Mutations in a nanobody directed at a bacterial HMA domain

A phenylalanine lying between two cysteines marks the site examined here, on a bacterial HMA (heavy-metal-associated) domain-containing protein. The binder was a 118-residue nanobody. Nothing was measured in a laboratory: all structures were computed, and each effect was judged from the modelled interface.

Target sequence: MAAPITYRLHVDGLSCPFCAYGLEKKLGEVDGVQSLETNIKDGTVTVTMKDGAPLSEVSAKQAVKAAGFSLRKLEPVQSAPAGQTK

Starting nanobody sequence: QVQLVESGGGLVQAGGSLRLSCVVSGSISDMNIFGWYRQAPGKQRELVAAINSADFTNYVDSVKGRFTISKDNAKKTVYLQMNSLKPEDTADYFCNLTIIDRYGTEVWGQGTQVTVSS

The predicted pose of the binder on its target:
Amino acid sequence: MAAPITYRLHVDGLSCPFCAYGLEKKLGEVDGVQSLETNIKDGTVTVTMKDGAPLSEVSAKQAVKAAGFSLRKLEPVQSAPAGQTK
Amino acid sequence: QVQLVESGGGLVQAGGSLRLSCVVSGSISDMNIFGWYRQAPGKQRELVAAINSADFTNYVDSVKGRFTISKDNAKKTVYLQMNSLKPEDTADYFCNLTIIDRYGTEVWGQGTQVTVSS
């Protein structure tokens, strides 16, 4: 399989751990999402996509808004070292 | 200017119920998070429950199944229904509003005391 594509979403309103629950739910419903990691300190969510599928800004913005937050920026993460293991 | 006024606190026996209200005055954006916090004497203020503009809710584990946060947008009021109260729930309860913007604006109410006797 192709290496997963990882994106960093900068999200306004991520101010406490309890605030992330809806965001992870809505982002997890986006087609192609493999995994999510929320970083409250940075106000970001790291999204890993299946099989190299891209994450569109439209889909990300819609999911973030549906969760009650606002997407400030979506950026692909510079390719990580090839350290993917089981 | 936005103000929050809590009410509904009081003295109640263990096992009883109270409903706290937080009335919002002023204009606020549609994108917001309301929270109920509590602070017992000598302890740090802790988040108890939160609800955002999309009606997602969360609770601290110690109150799950006993407390319910809700809101009425027409009345600009946020509620905390507190059931099966325990003495350890005794605290000052504070309403908080966080505006979803780049500044992270917060507004706090003055608090309402809840005392649960055994």

Residues are numbered sequentially along each chain, without an antibody numbering scheme. The target's F18 sits between C16 and C19, at the start of a helix that continues through Y21, G22 and K26. The site also takes in D12 and G13, and the stretch from K65 to S70. The starting nanobody could not be placed reliably on the target. Each variant carried one binder mutation, made on the best design so far.

Variant 1. A50M lengthened a small CDR2 side chain whose contacts could not yet be assigned. Relative to the starting design, predicted affinity decreased. The variant also lacked a dependable binding mode, so no contact explained the loss, and the mutation was dropped.

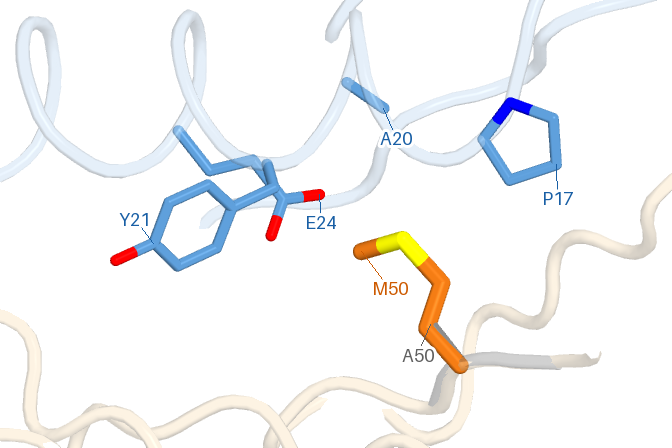
A50M near target P17, A20, Y21 and E24, with the old binder laid onto the new pose; in the close-ups the old side chain is gray, the new one orange and target residues blue. Here and below, any dashes link polar atoms that lie close in one sampled model; the text counts only contacts that most of the models share.

Variant 2. F56V exchanged a CDR2 aromatic ring, with no established partners, for a short branched side chain. Grafting it onto the starting design loosened the predicted grip on the target. Placement stayed uncertain, leaving the cause open, and F56 was retained.

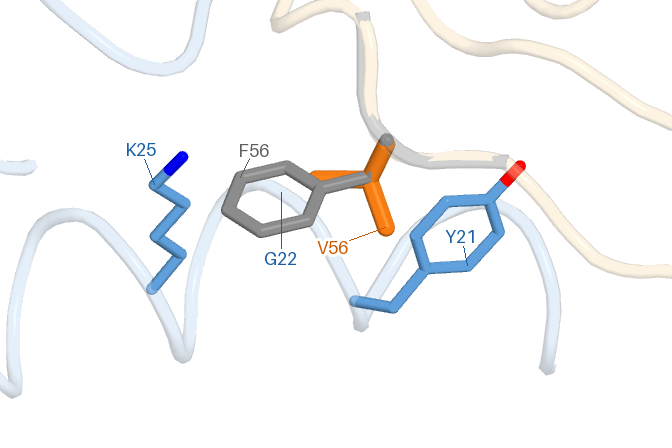
F56V near target Y21, G22 and K25, with the old binder laid onto the new pose.

Variant 3. N52Y put a bulky phenol in place of a small CDR2 amide whose contacts were likewise unknown. The computed change in binding was a decrease. No trustworthy complex emerged to show why, and N52 stayed.

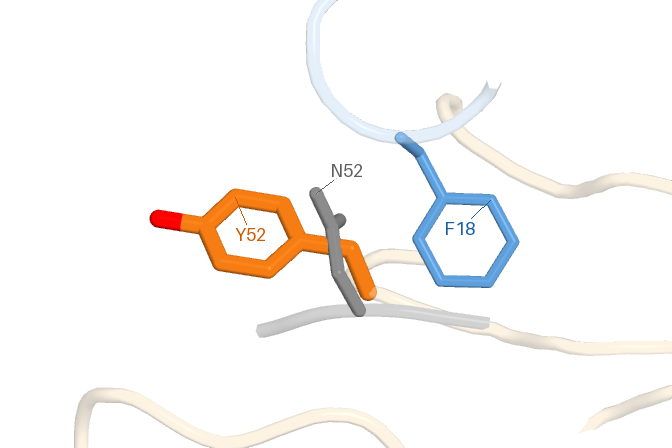
N52Y near target F18, with the old binder laid onto the new pose.

Variant 4. R102K kept the positive charge of a CDR3 residue that had no assignable partner. Introducing it left predicted affinity about the same. The binding mode remained unresolved, and this conservative exchange was not carried forward.

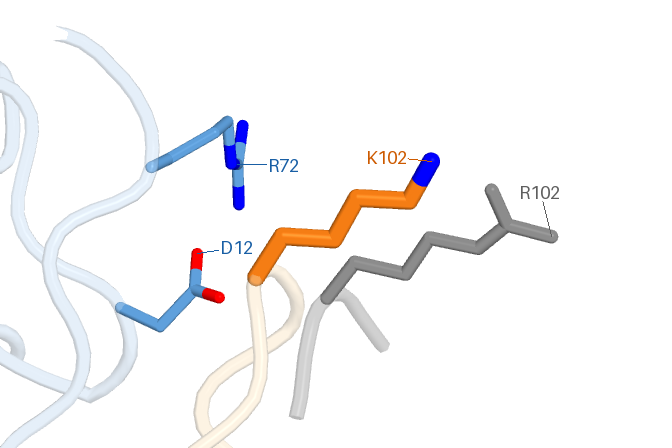
R102K with target D12 and R72.

Variant 5. Y59N replaced a CDR2 tyrosine, also without defined contacts, with a smaller polar residue. The swap did not appreciably alter modelled binding. With the nanobody still not reliably placed, this said little about the role of the ring, and the starting design remained the reference.

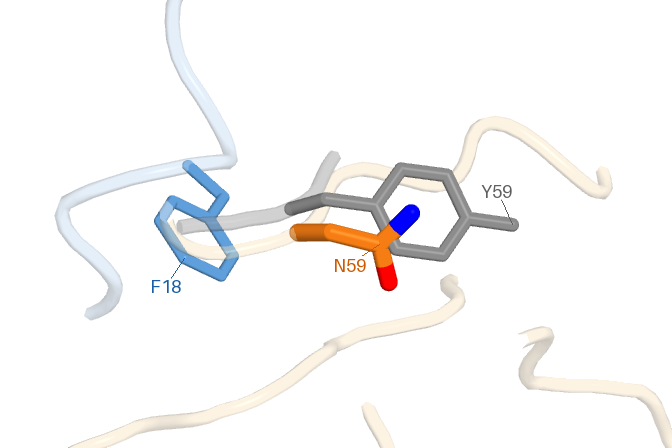
Y59N with target F18.

Variant 6. F56P replaced the CDR2 phenylalanine, its partners still undefined, with proline. Predicted affinity for the target fell. Proline both removes the aromatic ring and restricts the backbone, but without a credible pose neither could be identified as the cause. The mutation was discarded.

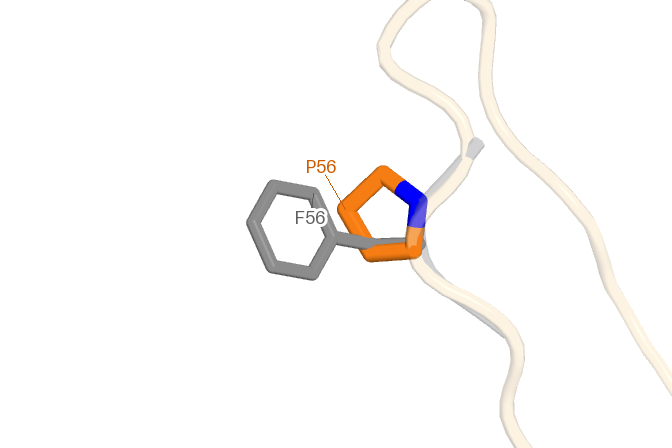
F56P with the old binder laid onto the new pose and no target residue close enough to be drawn.

Variant 7. N58G removed the side chain of a CDR2 asparagine that had no assigned contacts. The mutation improved the predicted grip on the target, and this variant became the best design so far. The nanobody now adopted a defined pose, with G58 just grazing the target's F18. So light a contact was unlikely to account for the gain by itself. More plausibly, glycine made room for the target's ring or allowed a more suitable backbone conformation.

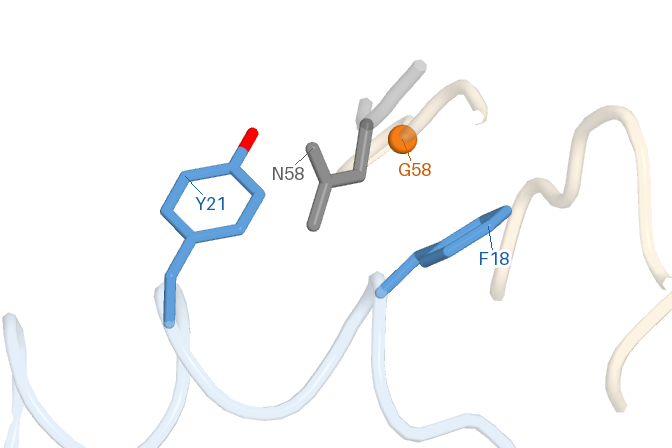
N58G with target F18 and Y21.

Variant 8. S53R placed a long, charged side chain at a CDR2 position where serine had only brushed the target's G68. Computed binding weakened relative to the N58G design. R53 packed against G68, but the binder's M31, in CDR1, lost its own packing there. Arginine may have displaced a better-suited nonpolar partner, and S53 was kept.

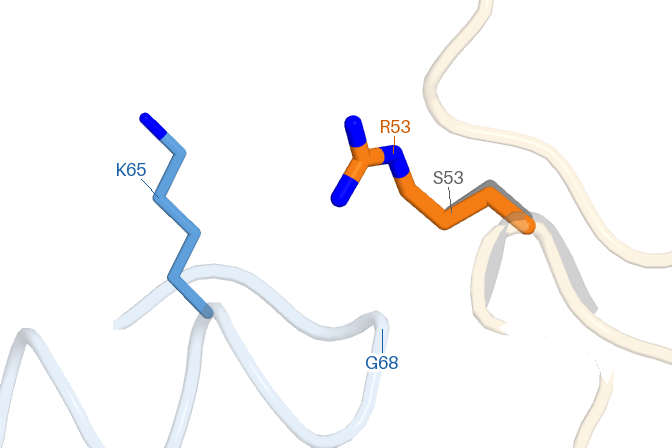
S53R with target K65 and G68.

Variant 9. I100V trimmed one carbon from a CDR3 residue that rested against the target's D12 and G13. Introducing it raised predicted affinity, and it was carried forward with N58G. V100 kept both contacts and added the target's F69, while the backbone of the binder's R102 gained a hydrogen bond to D12. The shorter side chain probably let CDR3 settle closer to the target.

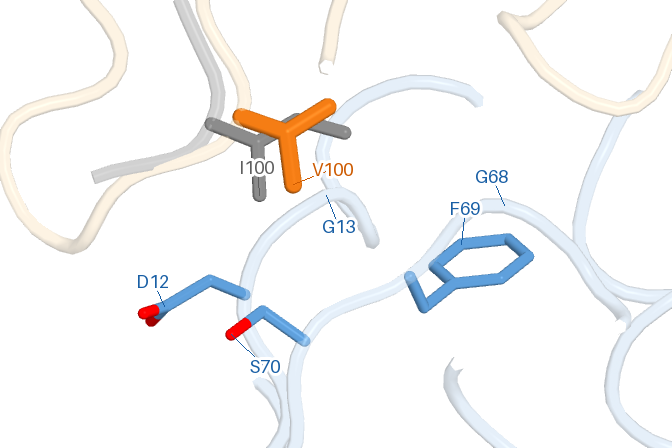
I100V with target D12, G13, G68, F69 and S70.

Variant 10. D101E lengthened an acidic CDR3 residue that made only marginal contact with the target's D12. Swapped into the best design so far, it severely impaired modelled binding and was rejected. E101 had no persistent target contact, and both the V100 packing on F69 and the R102 hydrogen bond to D12 disappeared. The binder's F56 gained contact with the target's Y21, which did not compensate. Since the charge was unchanged, the aspartate may have mattered for holding CDR3 in shape.

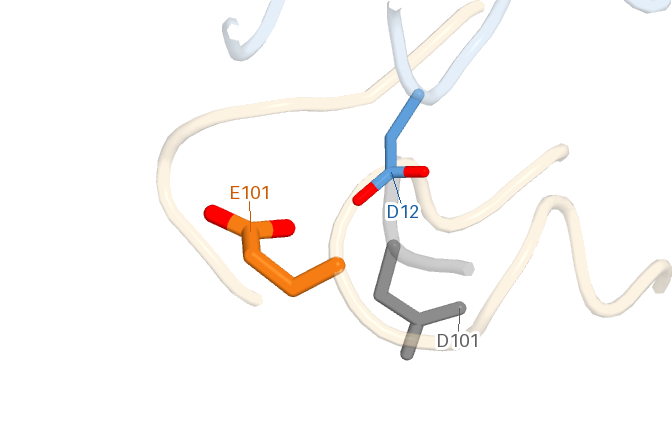
D101E with target D12.

Variant 11. F56N substituted a small amide for the CDR2 ring, which in the best design so far lay against the target's G22, K26 and A67. Predicted affinity decreased, and F56 was retained. N56 formed a hydrogen bond to the backbone of A67 but lost the packing. One polar link apparently could not replace a broad face covering glycine, alanine and part of a lysine.

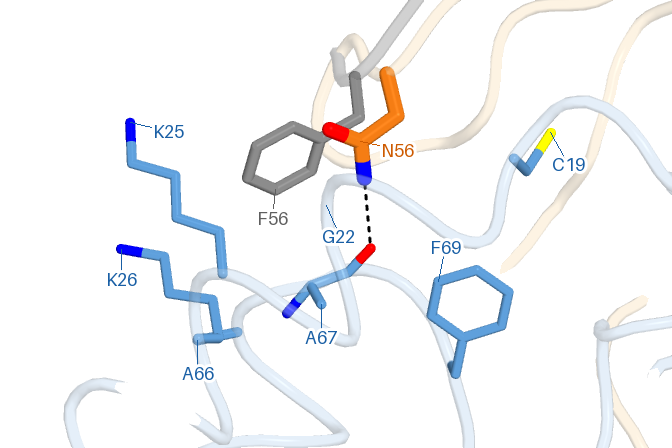
F56N with target C19, G22, K26 and A67 among the surrounding residues.

Variant 12. N52L replaced the CDR2 asparagine, now seen to hydrogen-bond to the backbone of the target's A67, with a nonpolar residue of similar size. This greatly loosened the predicted grip and was not adopted. The variant could no longer be placed with confidence. Leucine cannot form that side-chain hydrogen bond, suggesting that the amide anchored the loop. The earlier loss with tyrosine, which also lacks the amide, was consistent with this reading.

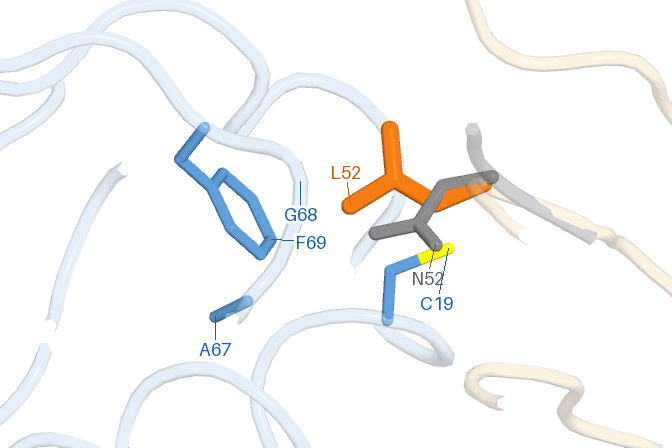
N52L with target C19, A67, G68 and F69, the variant being laid onto the earlier design's pose.

Variant 13. G58L introduced a bulky side chain where the CDR2 glycine lightly touched the target's F18. The computed effect on binding was a large decrease, so G58 stayed. The defined pose was lost. Neither polar asparagine nor nonpolar leucine had supported a reliable pose here, which pointed to a need for space or for glycine's backbone freedom.

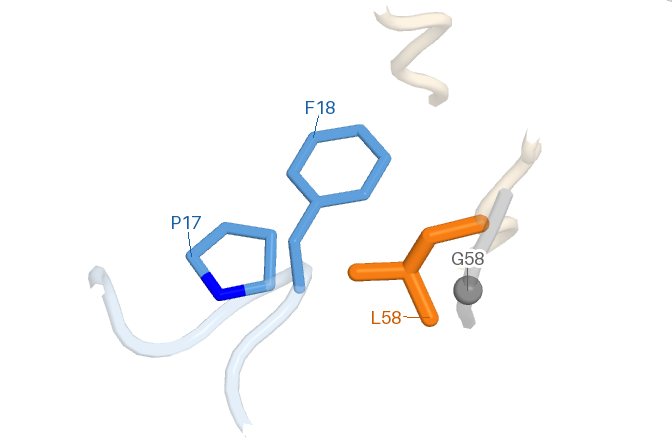
G58L with target P17 and F18.

Variant 14. F56I kept position 56 hydrophobic but removed the ring that contacted the target's G22, K26 and A67. Introducing it lowered predicted affinity, and it was set aside. I56 packed on C19, G22 and A67 but no longer reached K26. Valine, proline, asparagine and isoleucine had all fared worse than phenylalanine, suggesting that the reach and flat shape of the ring mattered beyond hydrophobicity alone.

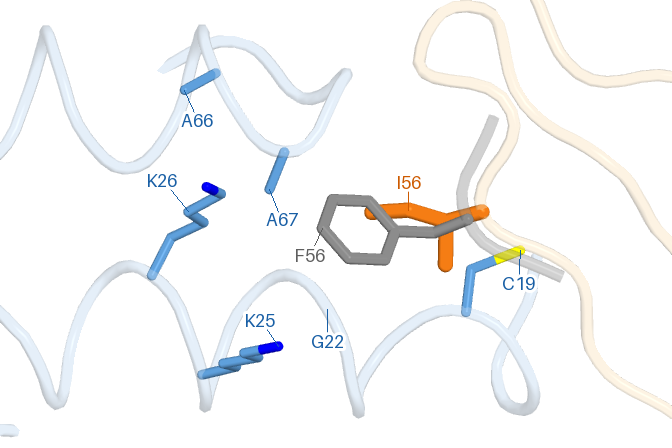
F56I with target C19, G22, K26 and A67 among the surrounding residues.

Variant 15. T57L exchanged a CDR2 threonine, in slight contact with the target's F18, for leucine. The swap boosted modelled binding, giving a new best design so far. The backbone of L57 formed a hydrogen bond to the target's Y21. Three other binder residues gained packing: L47 on P17, A50 on C16 and N52 on C19. Because the new contacts involved the backbone and other positions, leucine probably acted by reseating CDR2 and the adjacent framework around the cysteine motif.

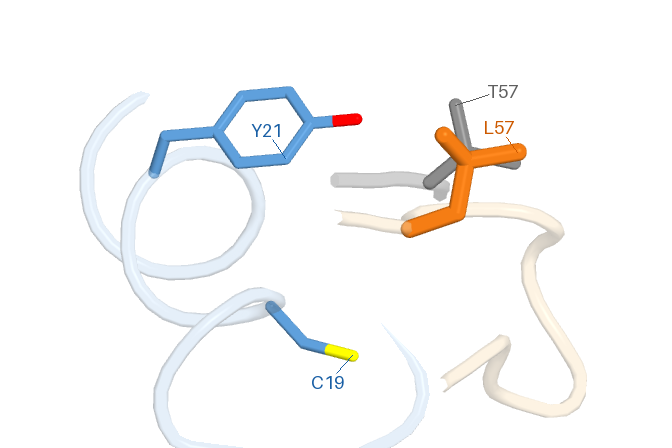
T57L with target C19 and Y21.

Variant 16. E106Q neutralized a CDR3 glutamate that had no lasting contact with the target. Predicted affinity was essentially maintained. Q106 also stayed clear of the target, as expected for a position outside the interface, and the mutation was not kept.

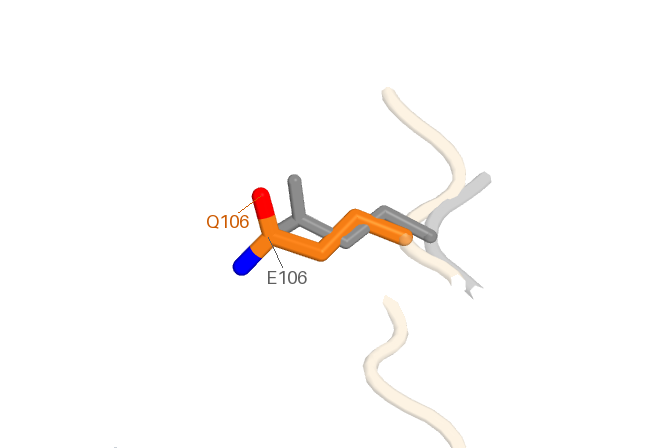
E106Q, with no target residue close enough to be drawn.

The best design overall was variant 15, combining N58G, I100V and T57L. Its predicted binding was far better than that of the starting nanobody, and its interface was modelled with confidence.

Final nanobody sequence: QVQLVESGGGLVQAGGSLRLSCVVSGSISDMNIFGWYRQAPGKQRELVAAINSADFLGYVDSVKGRFTISKDNAKKTVYLQMNSLKPEDTADYFCNLTIVDRYGTEVWGQGTQVTVSS

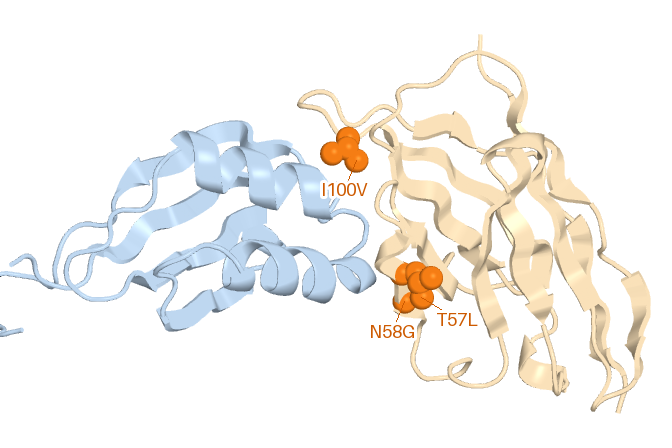
The whole final complex, with the target pale blue, the binder pale orange and the side chains that differ from the start shown as orange spheres.

Against this target, the predictions favored a largely nonpolar interface centered on CDR2 and fixed by a few hydrogen bonds. Position 56 was best served by an aromatic ring, which finally spanned the target's C19, Y21, G22, K26 and A67. Position 52 favored asparagine, packing on C19 and bonding to the A67 backbone. Glycine was preferred at 58, beside the target's F18, and leucine at 57, whose backbone bonded to Y21. In CDR3, a compact valine at 100 suited the target's D12, G13 and F69.

Other nonpolar binder residues completed the surface: M31 on G68 and F69, I33 on G13 and C16, L47 on P17 and F18, A50 on C16, and A54 on A67. Of these, only A50 was varied, and it fared better than methionine.

The predictions argued against longer side chains at binder positions 50, 53, 58 and 101, and against giving up the amide at 52 or the ring at 56. They favored close fit over added bulk, with small residues wherever the binder approached the target most tightly.